# Side-chain requirements of a nanobody against a GyrI-like domain

A tyrosine on a β-strand lay at the centre of the site studied here, within reach of all three CDR loops of a nanobody. It belonged to the target, a bacterial GyrI-like small molecule binding domain protein. All structures and outcomes below were predicted by a model, and none was tested experimentally.

Target sequence: METIVIKLNPELLENPDLDLRYTVPDRIEELSDKKIMDNGYDYLEGQNNPIGIWMKTESAEQNYQFIIDMLKKEMFLENDLSKSAEIYISKSDCDELENCKKVYPL

Starting nanobody: EVQLVESGGGLVQPGGSLTLSCAASGFTISRYENAWYRQAPGKKRELVAGIDVWGNTYYADSVKGRFTISRDNAKNSVYLQMNSLRAEDTAVYYCAAVYPSRGGGGTALEYWGQGTLVTVSS

Predicted complex (target, then binder):
């Protein structure tokens, strides 16, 4: 399985609600018909405790644009995440963000 | 070594106030969700108050408006200010720090203190 990570920084959010750690991956699983599945969350290194929402899929390269498109169409807990989220991918079961490639924003 | 050490428990009269402290060593407490739990004799341990990594707080209905959780990052400590204490607040109070388990809902990493006794009695 390959890796997609959605990074959220609370300072960039209109409404910093930690329930985003659940609502975002749940919606992605629903809309992707479980082609992109929840792989948990953690607290990333950096100022103000950014969170990483980790997702697993068969092909990160083929699936990460689906997430970008979704974030541009929907609000999550009063946040426009297309303006603030960062998305990273890896072809492996990556467990370190620094070893993943940033694909959004470019 | 990782430790959470509670302090500030004691005997207090109904209507009184008490401040509990929880000092962390060996890890950065603000990178964890922090919570206070309590357990009275013969009862289940129950959540009292919590503060998440983004600073949002939450409270059990039984203490809302009377208790306040706070975190001081410089002192690596979490506090519980208890006001308007009642006999039913008598319990051992425990501090906890919780880090999520990545990988689809396995057991979270939890650190617990040894507890501090609060007795509310005339």
């Amino acid at each position: 399985m390959e890796t997609i990570v959605i990074k959220l920084n609370p300072e960039l959010l209109e409404n910093p609600d930690l329930d985003l750690r659940y609502t975002v991956p749940d919606r992605i699983e629903e809309l992707s018909d479980k082609k992109i599945m929840d792989n948990g969350y953690d607290y990333l290194e950096g100022q103000n405790n950014p969170i990483g929402i980790w997702m697993k899929t068969e092909s990160a390269e083929q699936n990460y644009q689906f997430i970008i498109d979704m974030l541009k169409k929907e609000m999550f807990l009063e946040n426009d995440l297309s303006k603030s989220a960062e998305i990273y991918i890896s072809k492996s079961d990556c467990d370190e963000l620094e070893n993943c490639k940033k694909v959004y924003p470019l | 070594e990782v430790q959470l050490v509670e302090s500030g428990g004691g005997l207090v009269q109904p209507g009184g106030s008490l401040t509990l402290s929880c000092a962390a060593s060996g890890f950065t407490i603000s990178r964890y969700e922090n919570a206070w739990y309590r357990q009275a004799p013969g009862k289940k341990r129950e959540l009292v108050a919590g503060i998440d990594v983004w600073g949002n707080t939450y409270y059990a209905d039984s203490v809302k408006g009377r208790f306040t959780i706070s975190r001081d990052n410089a002192k690596n400590s979490v506090y519980l200010q208890m006001n308007s204490l009642r006999a039913e607040d008598t319990a051992v109070y425990y501090c906890a720090a919780v880090y999520p388990s990545r990988g689809g809902g396995g057991t979270a990493l939890e650190y617990w203190g040894q507890g501090t006794l609060v007795t509310v009695s005339s």

Residues were numbered sequentially along each chain, without an antibody numbering scheme, which made the central tyrosine Y43. In the binder's CDR1, S30 and R31 hydrogen-bonded to target N49, while E33 paired with target R21. In CDR2, D52, V53 and W54 covered a patch around target L18 and N49. In CDR3, Y99, P100, R102 and G103 followed the target strand from Y43 to N39. Each trial applied one or two swaps to the running best.

## 1. W54F

Under W54F, predicted affinity for the target fell sharply. Binder W54 had rested against target P10, L13, P16, D17, L18 and I51 and hydrogen-bonded to the N49 backbone. The variant could not be placed reliably. Phenylalanine is smaller and lacks the indole NH, so it probably could neither fill this patch nor supply the bond.

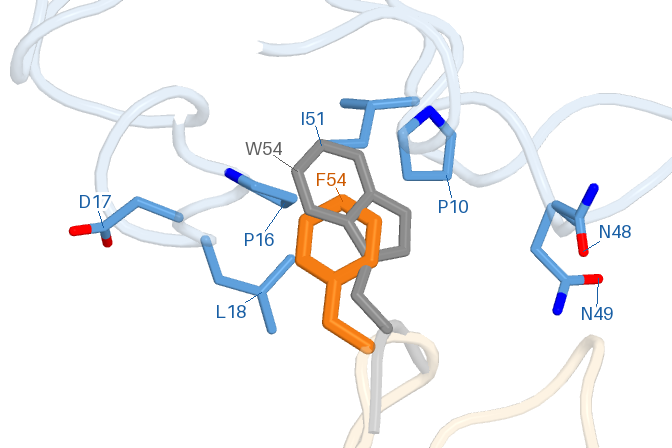
W54F, with the old side chain gray, the new one orange, and target residues including P10, L18, N49 and I51 blue. Each close-up shows one of several predicted models, with close polar atoms joined by dashes; the text goes by what most predictions agree on, which may be fewer bonds.

## 2. E33R/V53A

According to the structural model, E33R/V53A decreased binding. Binder E33 had formed a salt bridge with target R21 and a hydrogen bond with Y43, while binder V53 lay against target Y43 and N49. No dependable complex emerged. Charge repulsion and lost packing were both plausible causes.

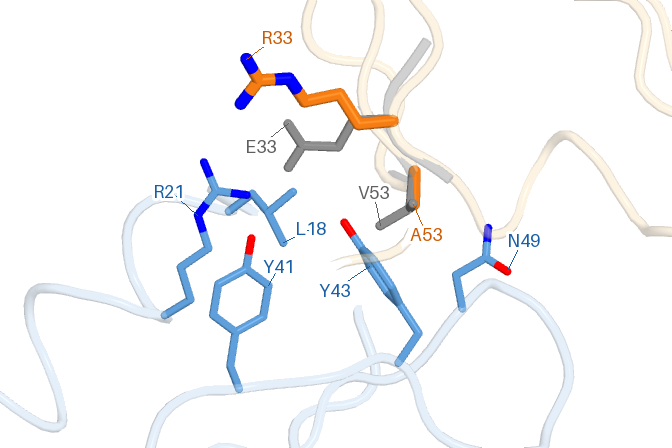
E33R/V53A with target L18, R21, Y41, Y43 and N49.

## 3. Y99R

With Y99R, the nanobody was predicted to bind about as well as the running best. Arginine reproduced the tyrosine's packing and hydrogen bond to the backbone of target Y43, suggesting that a ring was dispensable here. Further along CDR3, R102 and G103 lost their polar contacts without an evident net penalty. The swap was not retained.

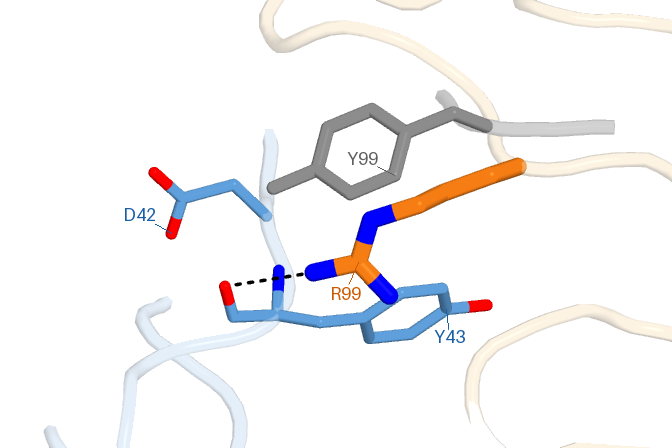
Y99R beside target D42 and Y43.

## 4. E33W/R102N

Under E33W/R102N, computed affinity dropped steeply, and the binding geometry became uncertain. Binder R102 had lain against target G40, D42, W54 and D95, forming a salt bridge with D42 and a hydrogen bond with the D95 backbone. The swaps removed the charged partners of both target R21 and D42, and either loss could have mattered.

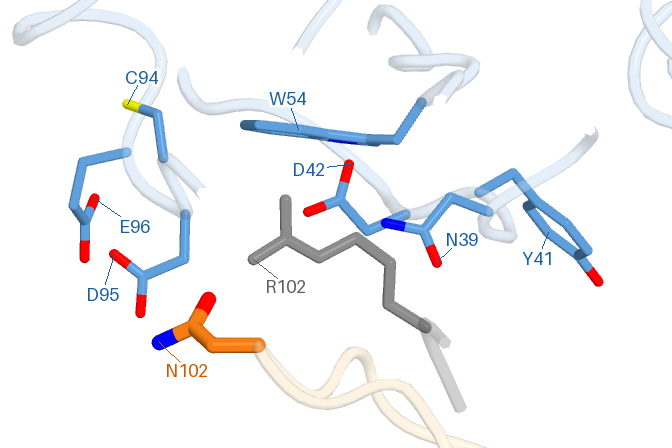
R102N, with the variant laid onto the earlier design's pose, near target D42, W54 and D95.

## 5. Y32F

According to the structural model, Y32F increased binding, and the variant became the running best. The swap removed a hydroxyl group in CDR1, between binder R31 and E33. Neither ring contacted the target consistently, so the contacts did not explain the gain.

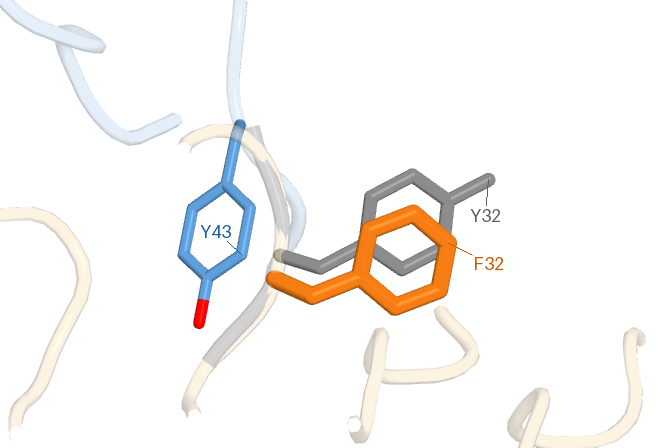
Y32F with target Y43.

## 6. E33K/V53S

With E33K/V53S, the nanobody was predicted to bind far more loosely, and its position on the target was unresolved. Lysine put a positive charge where glutamate had paired with target R21. Serine replaced a hydrophobic side chain that had touched target L18, Y43 and N49. As in trial 2, the two effects could not be separated.

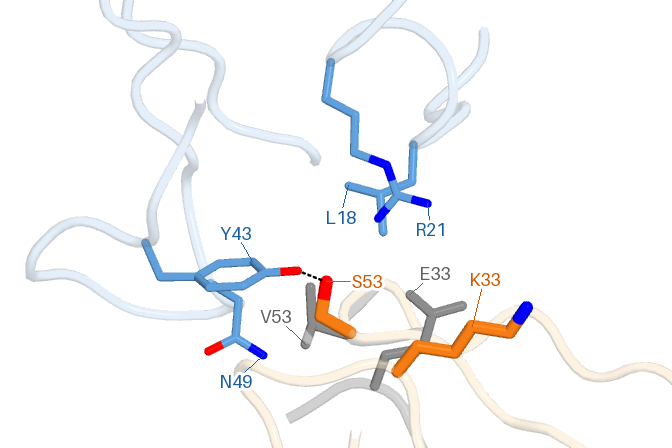
E33K/V53S with target L18, R21, Y43 and N49.

## 7. D52L/G104Y

Under D52L/G104Y, modelled affinity went down. Leucine kept the aspartate's contact with target L18, and the new tyrosine reached target K56. Binder E33 exchanged its salt bridge to target R21 for hydrogen bonds to Y41 and Y43. Binder Y99 gained contact with target D42, while the binder's V53 backbone lost its bond to target N49. The additions apparently did not make up for the losses.

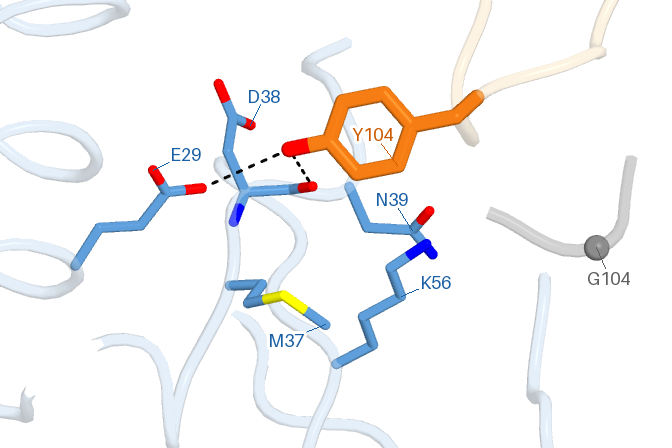
G104Y near target M37, N39 and K56, with the old binder laid onto the new pose.

## 8. N34S/S101H

The structural model indicated that N34S/S101H increased binding, and both swaps were carried forward. Binder position 34 had no persistent target contact before or after. In CDR3, histidine grazed target G40 and Y41, where serine had grazed only Y41. Binder Y99 gained packing against target D42, and binder V53 lost its backbone bond to target N49. A small adjustment of the loops may have helped, but neither swap could be credited alone.

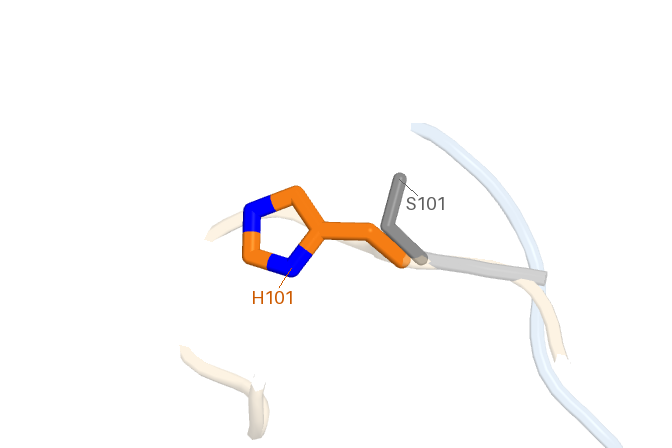
Close-up of S101H on the binder.

## 9. R102H/G104R

With R102H/G104R, the nanobody was expected to bind much more loosely. Binder H102 touched target Y41 and D42 and made a main-chain bond with Y41, but lacked arginine's links to D42 by charge and to the D95 backbone. Binder Y99 also lost contact with target D42. The new R104 formed a salt bridge with target D93 and bonded to the C94 backbone, yet a charge at this position seemed a poor substitute.

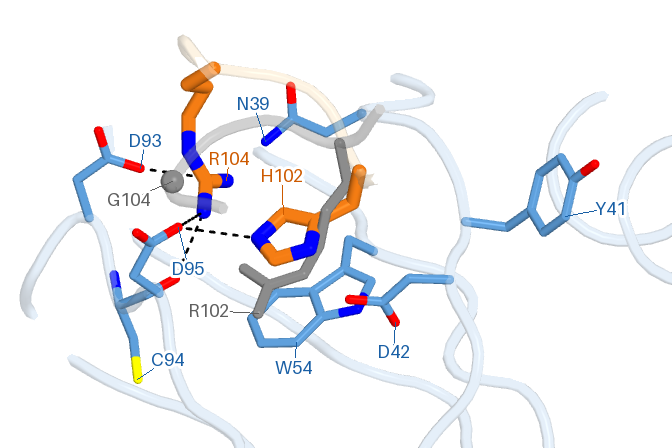
R102H/G104R with target Y41, D42, D93, C94 and D95.

## 10. E33W/R102Y

Under E33W/R102Y, predicted affinity fell markedly, and no trustworthy arrangement of the complex was obtained. As in trial 4, the partners of target R21 and D42 were both removed. Large aromatic rings offer surface for packing, but here they probably could not replace complementary charges.

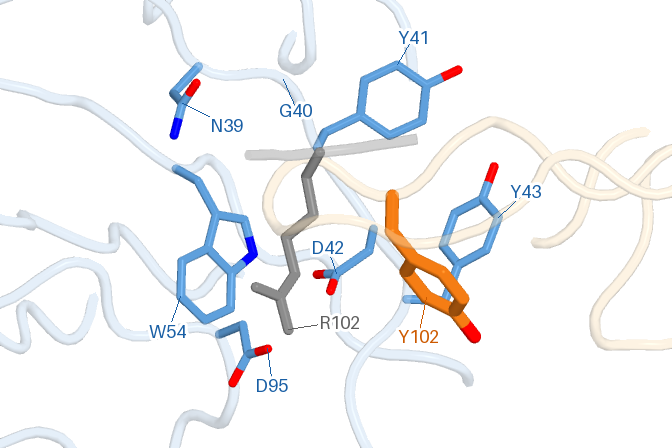
R102Y with target Y41, D42, W54 and D95.

## 11. D52Q/W54M

According to the structural model, D52Q/W54M greatly decreased binding, leaving the nanobody's placement in doubt. Both original CDR2 residues had touched target L18. Methionine is hydrophobic but has neither tryptophan's broad face nor its hydrogen-bond donor. The result agreed with W54F, although the glutamine may have contributed.

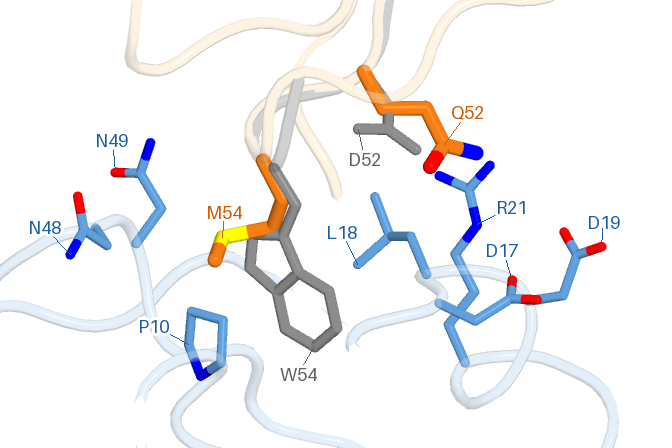
D52Q/W54M, with the variant laid onto the earlier design's pose, near target P10, D17, L18 and N49.

## 12. R31S/G104R

With R31S/G104R, modelled binding was far looser. Binder R31 had bonded to target N49 and the L44 backbone and formed a salt bridge with E45, whereas the short serine only brushed Y43 and N49. The new R104 sat close to the similarly charged target K56, and binder Y99 lost contact with target D42. Reduced reach and repulsion may both have played a part.

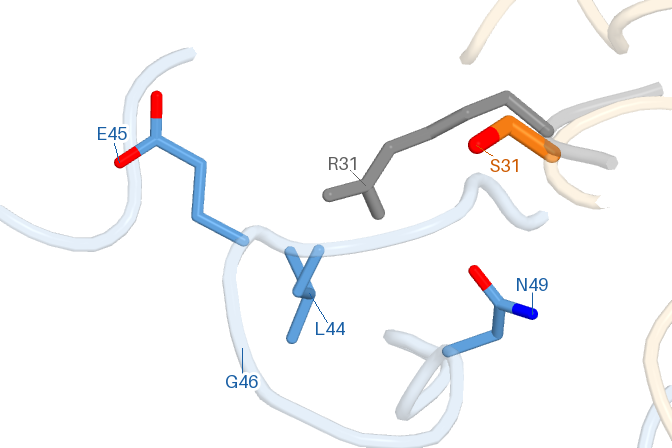
R31S with target L44, E45, G46 and N49.

## 13. Y99L

Under Y99L, computed affinity declined steeply. Leucine still lay against target Y43, but lost the hydrogen bond to its backbone and the contact with D42. Arginine had kept that bond and been tolerated in an earlier background, which suggested that this position needed a long side chain with a donor.

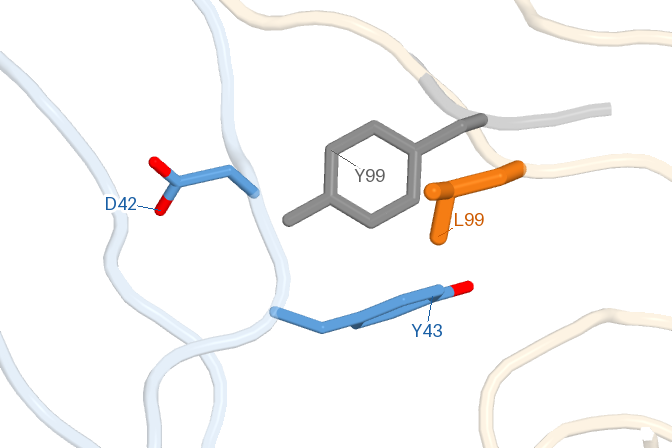
Y99L beside target D42 and Y43.

## 14. N56G/A108R

In the structural model, N56G/A108R increased binding, and the pair joined the running best. Binder N56 had skimmed target P16, D17 and L18, while glycine made no lasting contact. Neither residue at CDR3 position 108 engaged the target steadily. Binder E33 gained a hydrogen bond to target Y41 and packing against Y43, and binder R31 lost its salt bridge with target E45. The benefit appeared indirect and could not be assigned to either swap.

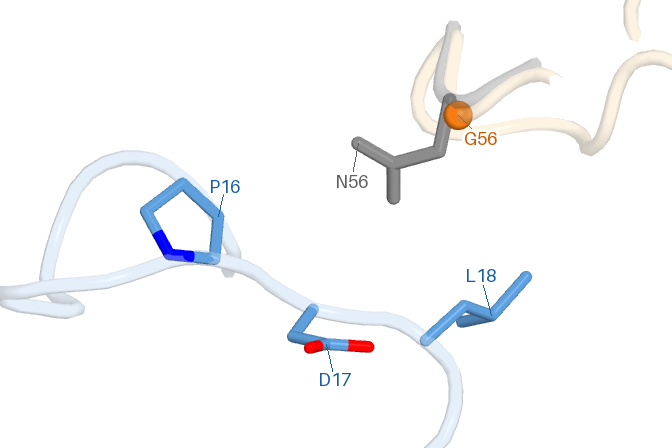
N56G with target P16, D17 and L18.

## 15. G103L

With G103L, the nanobody was predicted to bind far more weakly. The main-chain bond to target N39 survived, but in CDR1, R31 lost its packing and hydrogen bond with target Y43, and E33 lost its bond to target Y41. Glycine allows backbone shapes that other residues resist, so a side chain here may have altered how the whole nanobody sat.

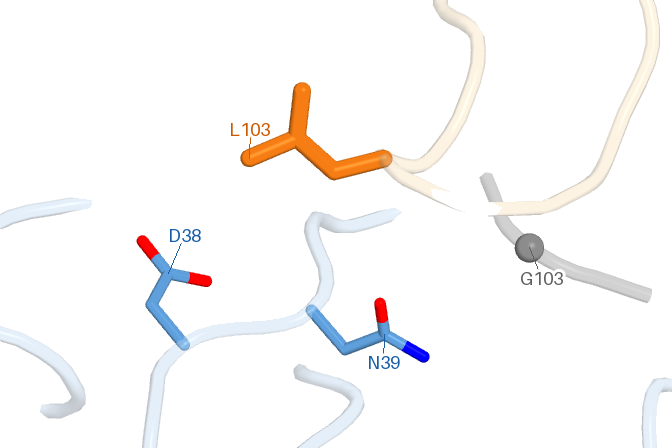
G103L near target D38 and N39, with the old binder laid onto the new pose.

## 16. R31Q/R102K

Under R31Q/R102K, expected affinity went down sharply. Glutamine made only glancing contact with target Y43 and N49. Lysine kept the positive charge but merely skirted target N39, G40 and Y41, without the D42 salt bridge or the bonds to the C94 and D95 backbones. Arginine's flat, donor-rich guanidinium group probably mattered at one or both positions.

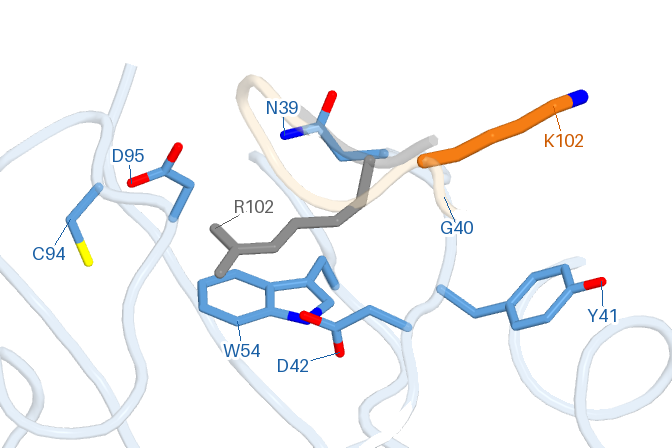
R102K with target Y41, D42, W54, C94 and D95.

## 17. R102N/G103L

According to the structural model, R102N/G103L strongly decreased binding. Asparagine scarcely reached target Y41. Leucine settled against target W54 and D95, which the arginine had contacted, and the main-chain bond to N39 disappeared. CDR1 lost the same contacts as in trial 15. Since G103L was harmful alone, the asparagine's share remained unclear.

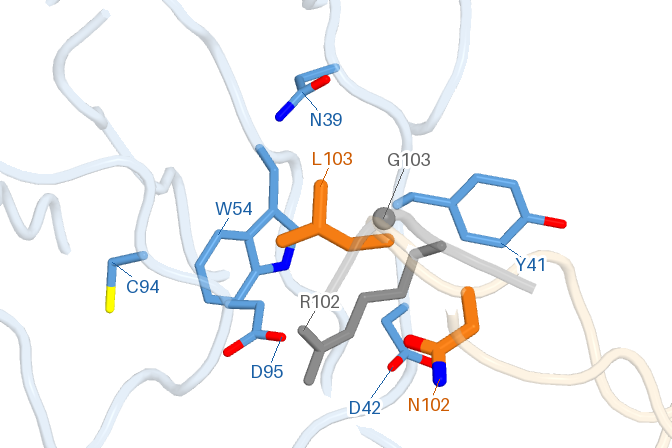
R102N/G103L near target Y41, D42, W54 and D95, with the old binder laid onto the new pose.

## 18. V53T/G103R

With V53T/G103R, predicted binding was much looser. Threonine preserved valine's packing and added a hydrogen bond to target Y43. Arginine lay against target G40 and W54, bonded to the C94 backbone and formed a salt bridge with D95. However, the bond to target N39 was lost, along with the same CDR1 contacts to Y41 and Y43. Attractive local chemistry seemingly could not offset the wider disturbance.

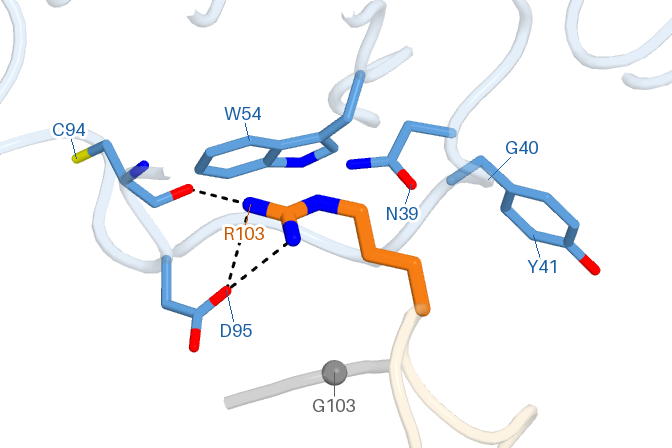
G103R near target G40, W54, C94 and D95, with the old binder laid onto the new pose.

## 19. P100L/G103H

Under P100L/G103H, modelled affinity fell steeply. Proline's packing against target Y41 and Y43 gave way to a bond from the leucine backbone to Y41. Histidine contacted target D42, W54 and D95, and the backbones of binder R102 and H103 bonded to target Y41, leaving N39 without its former partner. Binder R31 lost its packing against target Y43 and its bond to L44, and binder E33 its bond to target Y41. CDR3 appeared to have slipped along the strand at the expense of CDR1.

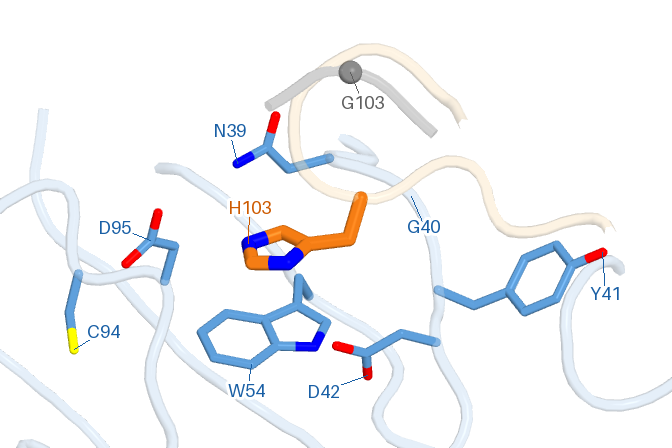
G103H near target N39, Y41, D42, W54 and D95, with the old binder laid onto the new pose.

## The best design and the target's preferences

The best design overall came from trial 14 and carried Y32F/N34S/N56G/S101H/A108R. It was predicted to bind far better than the starting nanobody, and its interface was modelled with confidence.

Final sequence: EVQLVESGGGLVQPGGSLTLSCAASGFTISRFESAWYRQAPGKKRELVAGIDVWGGTYYADSVKGRFTISRDNAKNSVYLQMNSLRAEDTAVYYCAAVYPHRGGGGTRLEYWGQGTLVTVSS

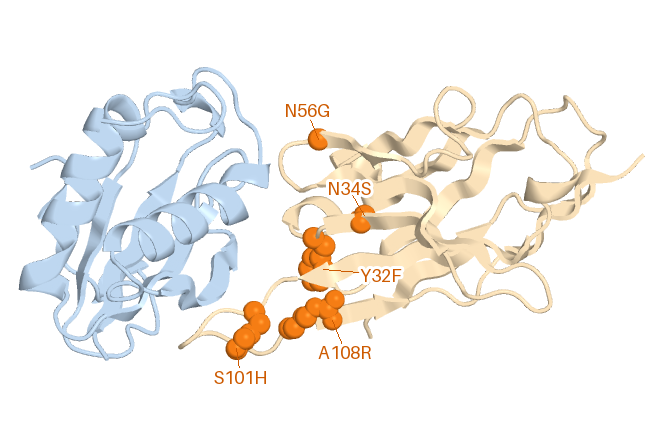
The final complex, with the target pale blue, the binder pale orange, and side chains that differ from the start as orange spheres.

The predictions favored an interface carried by binder R31, E33, W54, Y99, R102 and G103, with the gains coming from positions that had little or no target contact. Single swaps gave the clearest evidence. They supported tryptophan at binder position 54 for the largely hydrophobic patch around target L18, a long hydrogen-bond donor at 99 for the target Y43 backbone, and glycine at 103 beside target N39.

Paired swaps pointed, less directly, to arginine at binder position 31 for target L44 and N49, glutamate at 33 opposite target R21, and arginine at 102 between target D42 and the C94 and D95 backbones. Binder V53 and P100 supplied compact packing against target Y43. The predictions argued against removing or reversing the paired charges, shortening the anchoring side chains, or adding bulk at binder positions 103 and 104, even where the new residue made contacts of its own.